An arginine on one of the target's helices gave this site its character, offering a positive charge beside a stretch of hydrophobic surface. The target was a bacterial VapC family toxin from a type II toxin-antitoxin system, and the binder was an antibody Fv. Every structure and binding effect described here was computed, not measured.

Target sequence: MKPVVVVDASVAIKWFVSESPDDGDTEEALDLLRAYRDDRLEFYQPPIWRAEVLAVLSRIVPDKVEQHTWKLLAFDYNEASGSALYLRAVQLSIQLGHHLFDTIYHASALSHPSATLITADEKFRIKAESLGRVLSLKRWREIYS

Starting design: VH: QVQLQESGAELVRPGASVKLSCKASGYTFTLFWMNWVKQRPGQGLEWIGNIEPLGGSTNYNQKFKDKATLTVDKSSNTAYIQLSSPTSEDSAVYYCTRDNGYVDYWGQGTTLTVSA VL: DIQLTQSPALMSASPGEKVTMTCSASSSVVAVYWYQQKPRSSPKPWIYLTKDLASGVPARFSGSGSGTSYSLTISSMEAEDAATYYCQQQFSLPFTFGGGTKLELK

Here is the predicted structure of the unmutated complex.
């Protein structure tokens, strides 16, 4: 009944570091977080998602990262897992010429019957577009409203 | 060059189990769910179910859960639908389809006729 | 199960006429997909994510809608547009198709 999305670090970081003047799509990211909080969609995430987000936040906002850690730990989501996830991520990495730490998010979406990856990484989105199950953060509200 | 080549037309007697095939080429078979869709003559489209070819996970429309069994053979890039105990209601065209977040490629369809 | 109801089941249009057909969902969906099918042929992808035209689809086609109400529009009917059009959702299992709208050339 609820839509299922995969959210990569490029989107999740905007929830915590929204003050950058060059950080486009901040309202789109915040509306996505509101949709999750309002139980209008579910997250489906690879195992490394929390660690990747926190690694970035530790570098850019070390003075706030502890409170952000508690907020991120409070997220309730289903976890993509198993050998098929990693095999698919490897296949995507080779086919797209892109590193595995990004392709695992797309693999998570492709391993689910109806999930879509929402990403702010336009270079990756363009590479992955023909394989489907990927949508720009710029367009998510247009499609998911 | 994505192609979904389905098996040829089948004529079967009621009760004689039948297995239809869909050979995929031109893409990495294990990256995409494969759907099966039924179309009776002059009727609309019915989603039967899908299969995830790498791990073998399936989802079935409840209407077909006791009728259809979906399998794959990864080594030959082939998806299968097996129909148990066919009746005249099972006479239809059966399509395999690639799932790209929507159905982006369709096989040519296999006509199944279950004789009276 | 999310039921998709297409209206009308059958319609005719003369060349140059504007054509609109609808797809109504029994509960909210994120988007719908549209397929065109001609006799003795497989369906073809036509519109995805409610409004994005598939490759090779003429610009006279458009899609719109949200929630439970969706439509496909042809701004100016051409003879080649005579076909059956199906809407589909695949955001909630089981995936479902509408019953189709048969568009005939008048």
């Amino acid at each position: 009944m609820k839509p299922v999305v995969v959210v990569d670090a490029s989107v999740a970081i905007k929830w915590f570091v929204s003050e950058s003047p060059d950080d486009g799509d901040t309202e789109e990211a915040l509306d996505l977080l509101r949709a999750y909080r309002d139980d209008r969609l579910e997250f489906y995430q690879p195992p490394i998602w929390r660690a990747e987000v926190l690694a970035v936040l530790s570098r850019i906002v070390p003075d706030k990262v502890e409170q952000h850690t508690w907020k991120l730990l409070a997220f309730d989501y289903n976890e993509a897992s198993g050998s098929a996830l990693y095999l698919r991520a490897v296949q995507l990495s080779i086919q797209l010429g892109h590193h595995l730490f990004d392709t695992i998010y797309h693999a998570s979406a492709l391993s689910h019957p109806s999930a879509t990856l929402i990403t702010a990484d336009e270079k990756f989105r363009i590479k992955a577009e023909s394989l489907g199950r990927v949508l720009s953060l710029k367009r998510w509200r247009e499609i998911y409203s | 060059q994505v192609q979904l080549q389905e098996s040829g037309a089948e004529l079967v007697r009621p009760g004689a189990s039948v297995k239809l095939s869909c050979k995929a080429s031109g893409y990495t078979f294990t990256l995409f769910w494969m759907n099966w869709v039924k179309q009776r003559p002059g009727q609309g489209l019915e989603w039967i179910g899908n299969i995830e070819p790498l791990g073998g996970s399936t989802n079935y429309n409840q209407k077909f859960k006791d009728k259809a069994t979906l399998t794959v053979d990864k080594s030959s890039n082939t998806a299968y639908i097996q129909l148990s105990s066919p009746t005249s209601e099972d006479s239809a065209v059966y399509y395999c389809t690639r799932d790209n977040g929507y159905v982006d490629y369709w096989g040519q369809g296999t006509t199944l006729t279950v004789s009276a | 199960d999310i039921q998709l109801t297409q209206s009308p089941a059958l319609m005719s249009a003369s060349p140059g006429e504007k054509v609109t057909m609808t797809c109504s969902a029994s509960s909210s969906v994120v988007a719908v997909y549209w397929y065109q099918q001609k006799p003795r042929s497989s369906p073809k992808p036509w519109i995805y994510l409610t409004k994005d035209l598939a490759s090779g689809v003429p610009a006279r086609f458009s899609g719109s809608g949200s929630g439970t109400s969706y439509s496909l529009t042809i701004s100016s009917m051409e003879a080649e547009d005579a076909a059956t059009y199906y809407c589909q959702q695949q955001f909630s299992l089981p995936f479902t198709f509408g019953g189709g709208t048969k568009l005939e050339l008048k």

Residues are numbered sequentially along each chain, without an antibody numbering scheme. The prefixes H: and L: mark the binder's heavy and light chains, and unprefixed residues belong to the target.

In the starting model, that arginine, Arg88, formed a salt bridge with H:Glu52 and was flanked by H:Leu31 and H:Leu54. H:Trp33, L:Leu93 and L:Phe95 lay along the stretch from Leu110 to Ser114, while CDR-H3 met Ser130 to Arg133. CDR-L1 and CDR-L2 covered the target's C-terminal helix. Each variant was built on the working design, the best one up to that point, and compared with it.

When serine in place of H:Gly55 and methionine in place of H:Gly101 were applied together, predicted binding went down sharply. The first glycine, in CDR-H2, had only grazed Ala84, and the second, in CDR-H3, had grazed Arg133. The variant could not be placed reliably on the target. Glycine fits tight spaces and unusual backbone turns, so either substitution could have disturbed its loop.

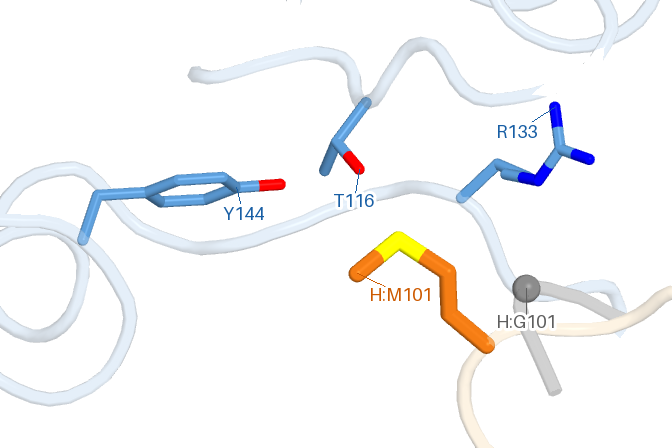
Methionine in place of H:Gly101 near Thr116, Arg133 and Tyr144, with the old residue gray, the new one orange and the target's residues blue. Throughout, dashed lines are the polar contacts of just the one model drawn; only those that persist from model to model count as bonds in the text.

Under valine in place of H:Phe32, in CDR-H1, the predicted affinity hardly moved. The phenylalanine had rested against Leu131, whereas the shorter valine lost that contact and merely brushed Arg88. Elsewhere, H:Asn59 settled against Pro113. The aromatic ring seemed dispensable, though the new contact may have offset its loss. The working design stayed as it was.

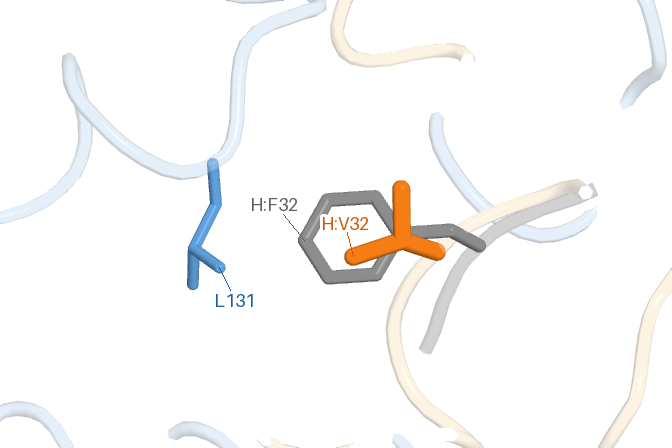
Valine in place of H:Phe32, shown with Leu131.

Against the working design, tyrosine in place of H:Gly101 lost on predicted binding by a wide margin. Where glycine had sat lightly against Arg133, the tyrosine variant gave no dependable bound structure. This substitution came alone, so a bulky residue here was enough to spoil the prediction, presumably by crowding the target or reshaping CDR-H3.

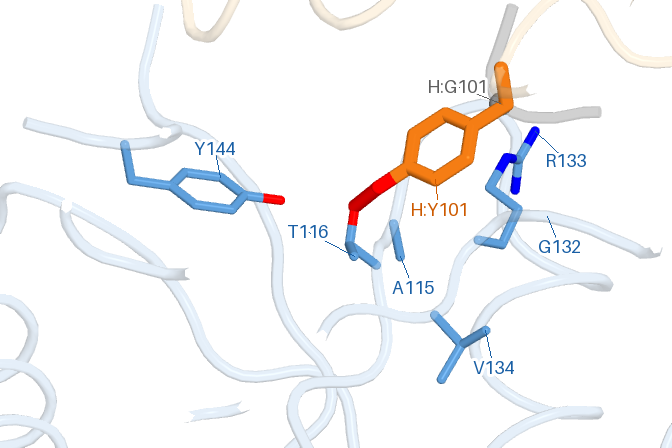
Tyrosine in place of H:Gly101, among Thr116, Gly132, Arg133 and Tyr144.

Isoleucine in place of L:Leu93, in CDR-L3, was predicted to impair binding. Leucine had fitted against Pro113, but isoleucine scarcely reached it, and a contact gained between H:Asn59 and the same proline did not make up the difference. The two side chains are equal in size, but isoleucine branches closer to the backbone, which may have drawn its bulk away from the proline ring. Leucine was retained.

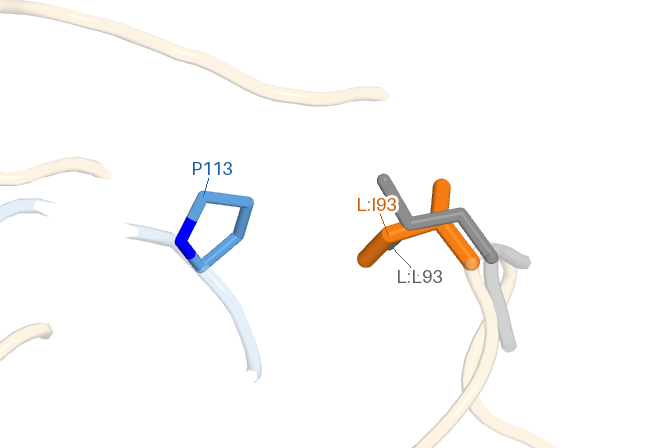
Isoleucine in place of L:Leu93, shown with Pro113.

Tryptophan in place of L:Phe95, further along CDR-L3, was expected to weaken binding greatly. Phenylalanine had lain against Ser114, and with tryptophan the position of the Fv became uncertain. This part of the loop usually also meets the heavy chain, so the larger ring may have lacked room on either side. Phenylalanine stayed.

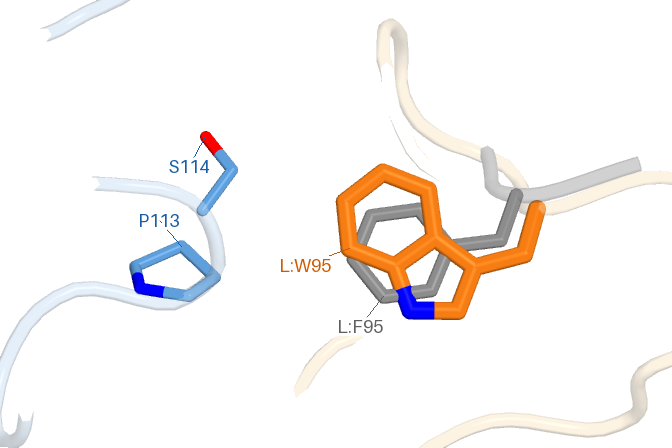
Tryptophan in place of L:Phe95, beside Pro113 and Ser114.

With serine in place of L:Ala31, in CDR-L1, the target was predicted to be engaged far worse than by the working design. Alanine had made only glancing contact with Ile143, and the serine variant yielded no trustworthy complex. A hydroxyl may be unwelcome beside that hydrophobic side chain, but the contacts did not explain so large an effect. Alanine was kept.

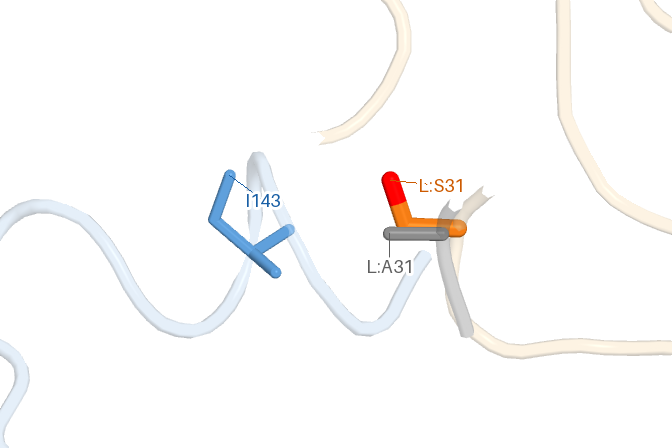
Serine in place of L:Ala31, shown with Ile143.

When phenylalanine in place of L:Ser92 was applied to CDR-L3, predicted binding went up. Serine had just reached Met1, whereas the ring spread across Met1, Lys2 and Pro3. The backbone of neighbouring L:Phe91 also gained a hydrogen bond to Ser114. Methionine, proline and the carbon chain of lysine all offer nonpolar surface, and covering it plausibly accounted for the gain. This variant became the working design.

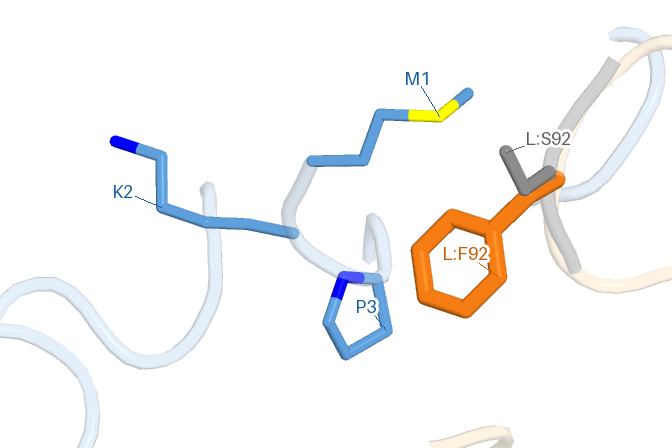
Phenylalanine in place of L:Ser92, with Met1, Lys2 and Pro3.

Under aspartate in place of H:Glu52, in CDR-H2, the predicted affinity moved upward. Glutamate had both leaned on Arg88 and formed a salt bridge with it, and aspartate kept only the salt bridge. H:Trp33 also lost its contact with Ser111 and its hydrogen bond to the His112 backbone. These losses did not explain an improvement, although a shorter acid may hold the same charge pair at less cost in flexibility. Aspartate was carried forward.

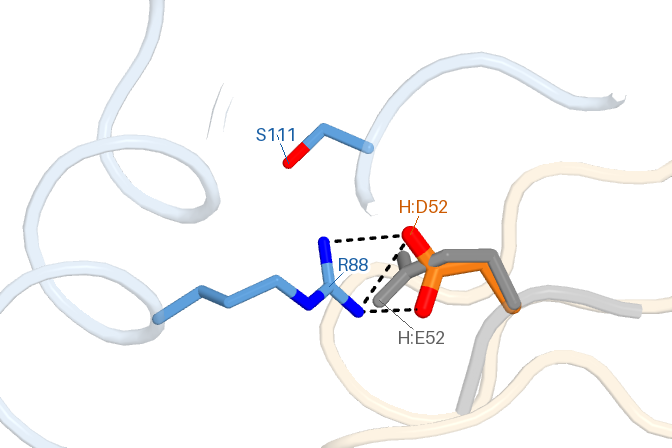
Aspartate in place of H:Glu52, with Arg88 and Ser111.

Against the working design, glutamine in place of H:Phe32 together with glycine in place of H:Asn100 won on predicted binding. Glutamine kept the contact with Leu131 and added a hydrogen bond to its backbone, which phenylalanine's ring could not supply. In CDR-H3, glycine gave up asparagine's hydrogen bonds to the backbone of Ser130 and Gly132 and only skimmed that loop. H:Leu31 gained contact with Leu131 and a hydrogen bond from its own backbone to Arg88. Trimming one loop may have let the other settle closer, but neither substitution could be credited alone. Both were adopted.

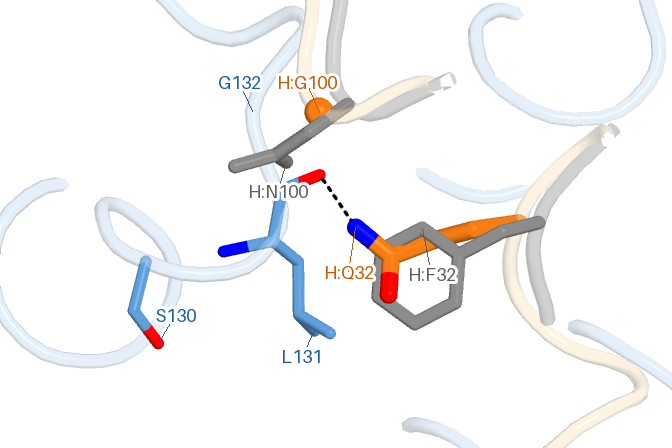
Glycine in place of H:Asn100 and glutamine in place of H:Phe32, with Ser130, Leu131 and Gly132.

Isoleucine in place of H:Leu31, combined with phenylalanine in place of H:Val103, was predicted to improve binding. In CDR-H1, isoleucine preserved the backbone hydrogen bond to Arg88 and the contact with Leu92, but both it and H:Gln32 stopped pressing on Leu131. Position H:103, in CDR-H3, had no persistent contact with the target before or after. The contacts therefore left the gain unexplained, and a better fit within the Fv was only a possibility. Both substitutions joined the working design.

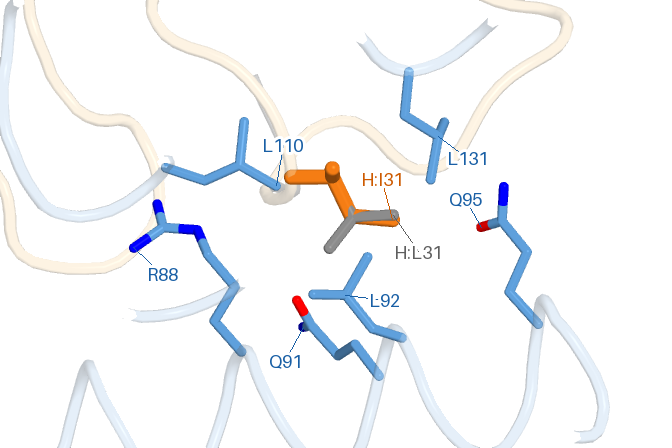
Isoleucine in place of H:Leu31, among Arg88, Gln91, Leu92 and Leu131.

Arginine in place of L:Lys51, in CDR-L2, was expected to leave binding about as it was. Both side chains lay against Glu142 and formed a salt bridge with it, suggesting that either long, positive residue could serve. The working design kept lysine.

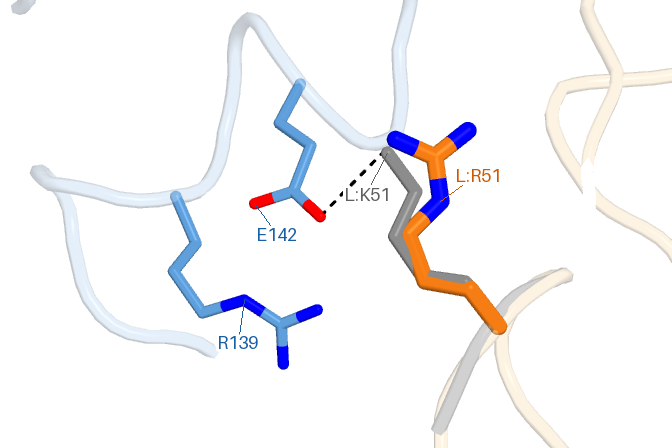
Arginine in place of L:Lys51, with Arg139 and Glu142.

With glutamate in place of H:Ile31 and tryptophan in place of H:Gly101, the target was predicted to be engaged far worse. Isoleucine had met Arg88 and Leu92, and glycine had lightly touched Leu131, Gly132 and Arg133. No reliable bound arrangement emerged for the variant. Tryptophan fitted the pattern of the other large residues at H:101, so the cost of putting a charge beside Leu92 remained unknown. Neither substitution was kept.

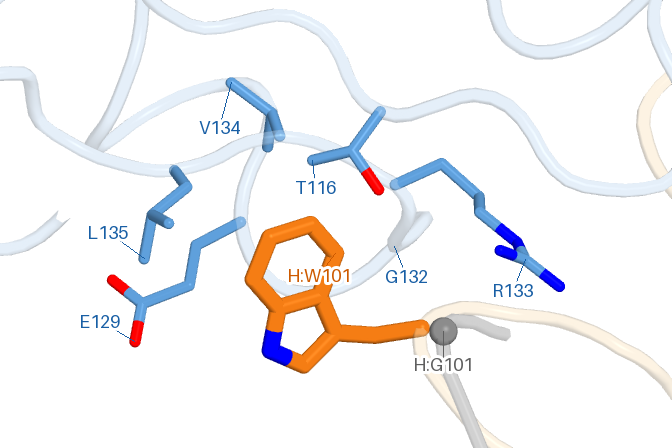
Tryptophan in place of H:Gly101, laid onto the earlier design's pose near Thr116, Gly132, Arg133 and Leu135.

When phenylalanine in place of H:Leu54 and glycine in place of H:Arg98 were applied, predicted binding went down steeply. The ring in CDR-H2 kept leucine's contacts with Ala84, Leu87 and Arg88 and extended to Gln91. Glycine lost arginine's faint contact with Ser130, and H:Asn59 came away from Pro113. An arginine at the base of CDR-H3 often braces that loop, so its removal may have mattered more than its contacts implied, though the two substitutions were not separated. Both were dropped.

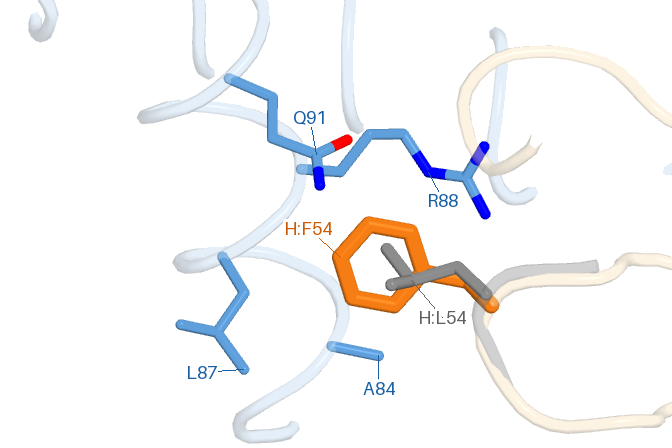
Phenylalanine in place of H:Leu54, with Ala84, Leu87, Arg88 and Gln91.

Under tyrosine in place of H:Ile31 and asparagine in place of H:Gly100, the predicted affinity moved far downward. Tyrosine exchanged the contacts with Arg88 and Leu92 for contacts with Gln91, Gln95 and Leu131, hydrogen bonding to the Gln91 backbone and to Gln95. Asparagine, the starting residue, regained its bond to the Ser130 backbone and leaned on Leu131. Meanwhile, H:Thr28 lost its hydrogen bond to Gln95, and H:Gln32 lost its bond to the Leu131 backbone. The larger residues may have displaced CDR-H1, but their separate effects were unknown. The working design was unchanged.

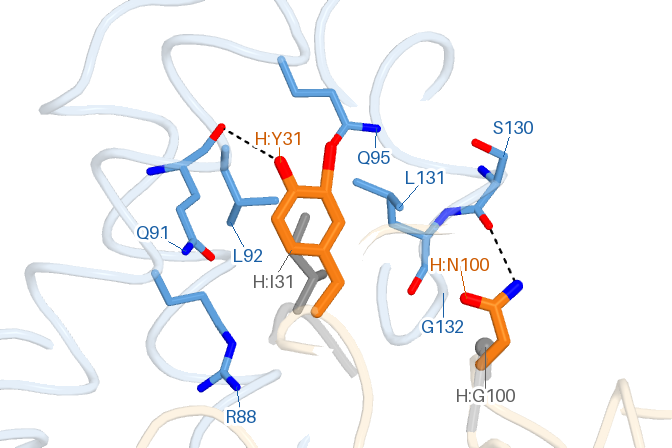
Tyrosine in place of H:Ile31 and asparagine in place of H:Gly100, with Arg88, Gln91, Leu92, Gln95, Ser130 and Leu131.

The best design overall carried H:Ile31, H:Gln32, H:Asp52, H:Gly100, H:Phe103 and L:Phe92. It was predicted to bind far better than the starting design, and its interface was modelled with confidence.

Final design: VH: QVQLQESGAELVRPGASVKLSCKASGYTFTIQWMNWVKQRPGQGLEWIGNIDPLGGSTNYNQKFKDKATLTVDKSSNTAYIQLSSPTSEDSAVYYCTRDGGYFDYWGQGTTLTVSA VL: DIQLTQSPALMSASPGEKVTMTCSASSSVVAVYWYQQKPRSSPKPWIYLTKDLASGVPARFSGSGSGTSYSLTISSMEAEDAATYYCQQQFFLPFTFGGGTKLELK

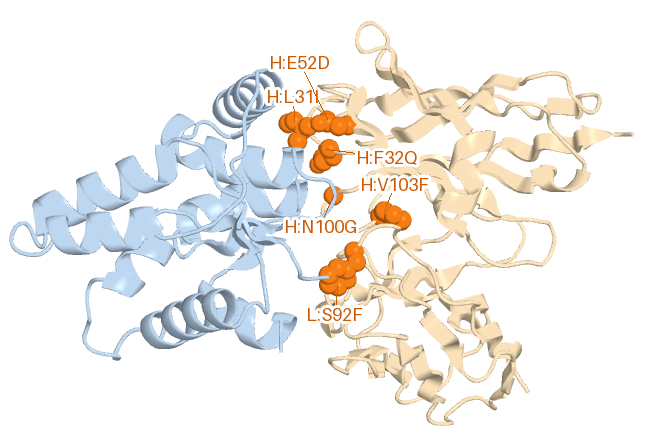
The whole final complex, with the target pale blue, the binder pale orange and the side chains that differ from the start as orange spheres.

Against this target, the predictions favored a short acid at H:52 facing Arg88, flanked by medium-sized hydrophobic residues at H:31 and H:54. Around them, H:Thr28 and H:Thr30 bonded to Gln95 and Gln91, H:Trp33 lay along His112 and Pro113, and H:Gln32 bonded to the Leu131 backbone. Opposite charges completed the site: H:Asp99 with Arg133, L:Asp52 with Arg139, and lysine or arginine at L:51 with Glu142. Of these three, only L:51 was varied.

The light chain did best in the models with nonpolar side chains: an aromatic ring at L:92 over the target's N-terminus, leucine at L:93 against Pro113, phenylalanine at L:95 against Ser114, and L:Val30, L:Ala31 and L:Leu49 around Ile143. CDR-H3 fared best with glycines at H:100 and H:101, and with H:Arg98 and H:Phe103, although only H:101 among these was varied alone. The predictions argued against bulk at H:101, tryptophan at L:95, isoleucine at L:93, serine at L:31 and, less certainly, new contacts in CDR-H1 made at the expense of its existing hydrogen bonds.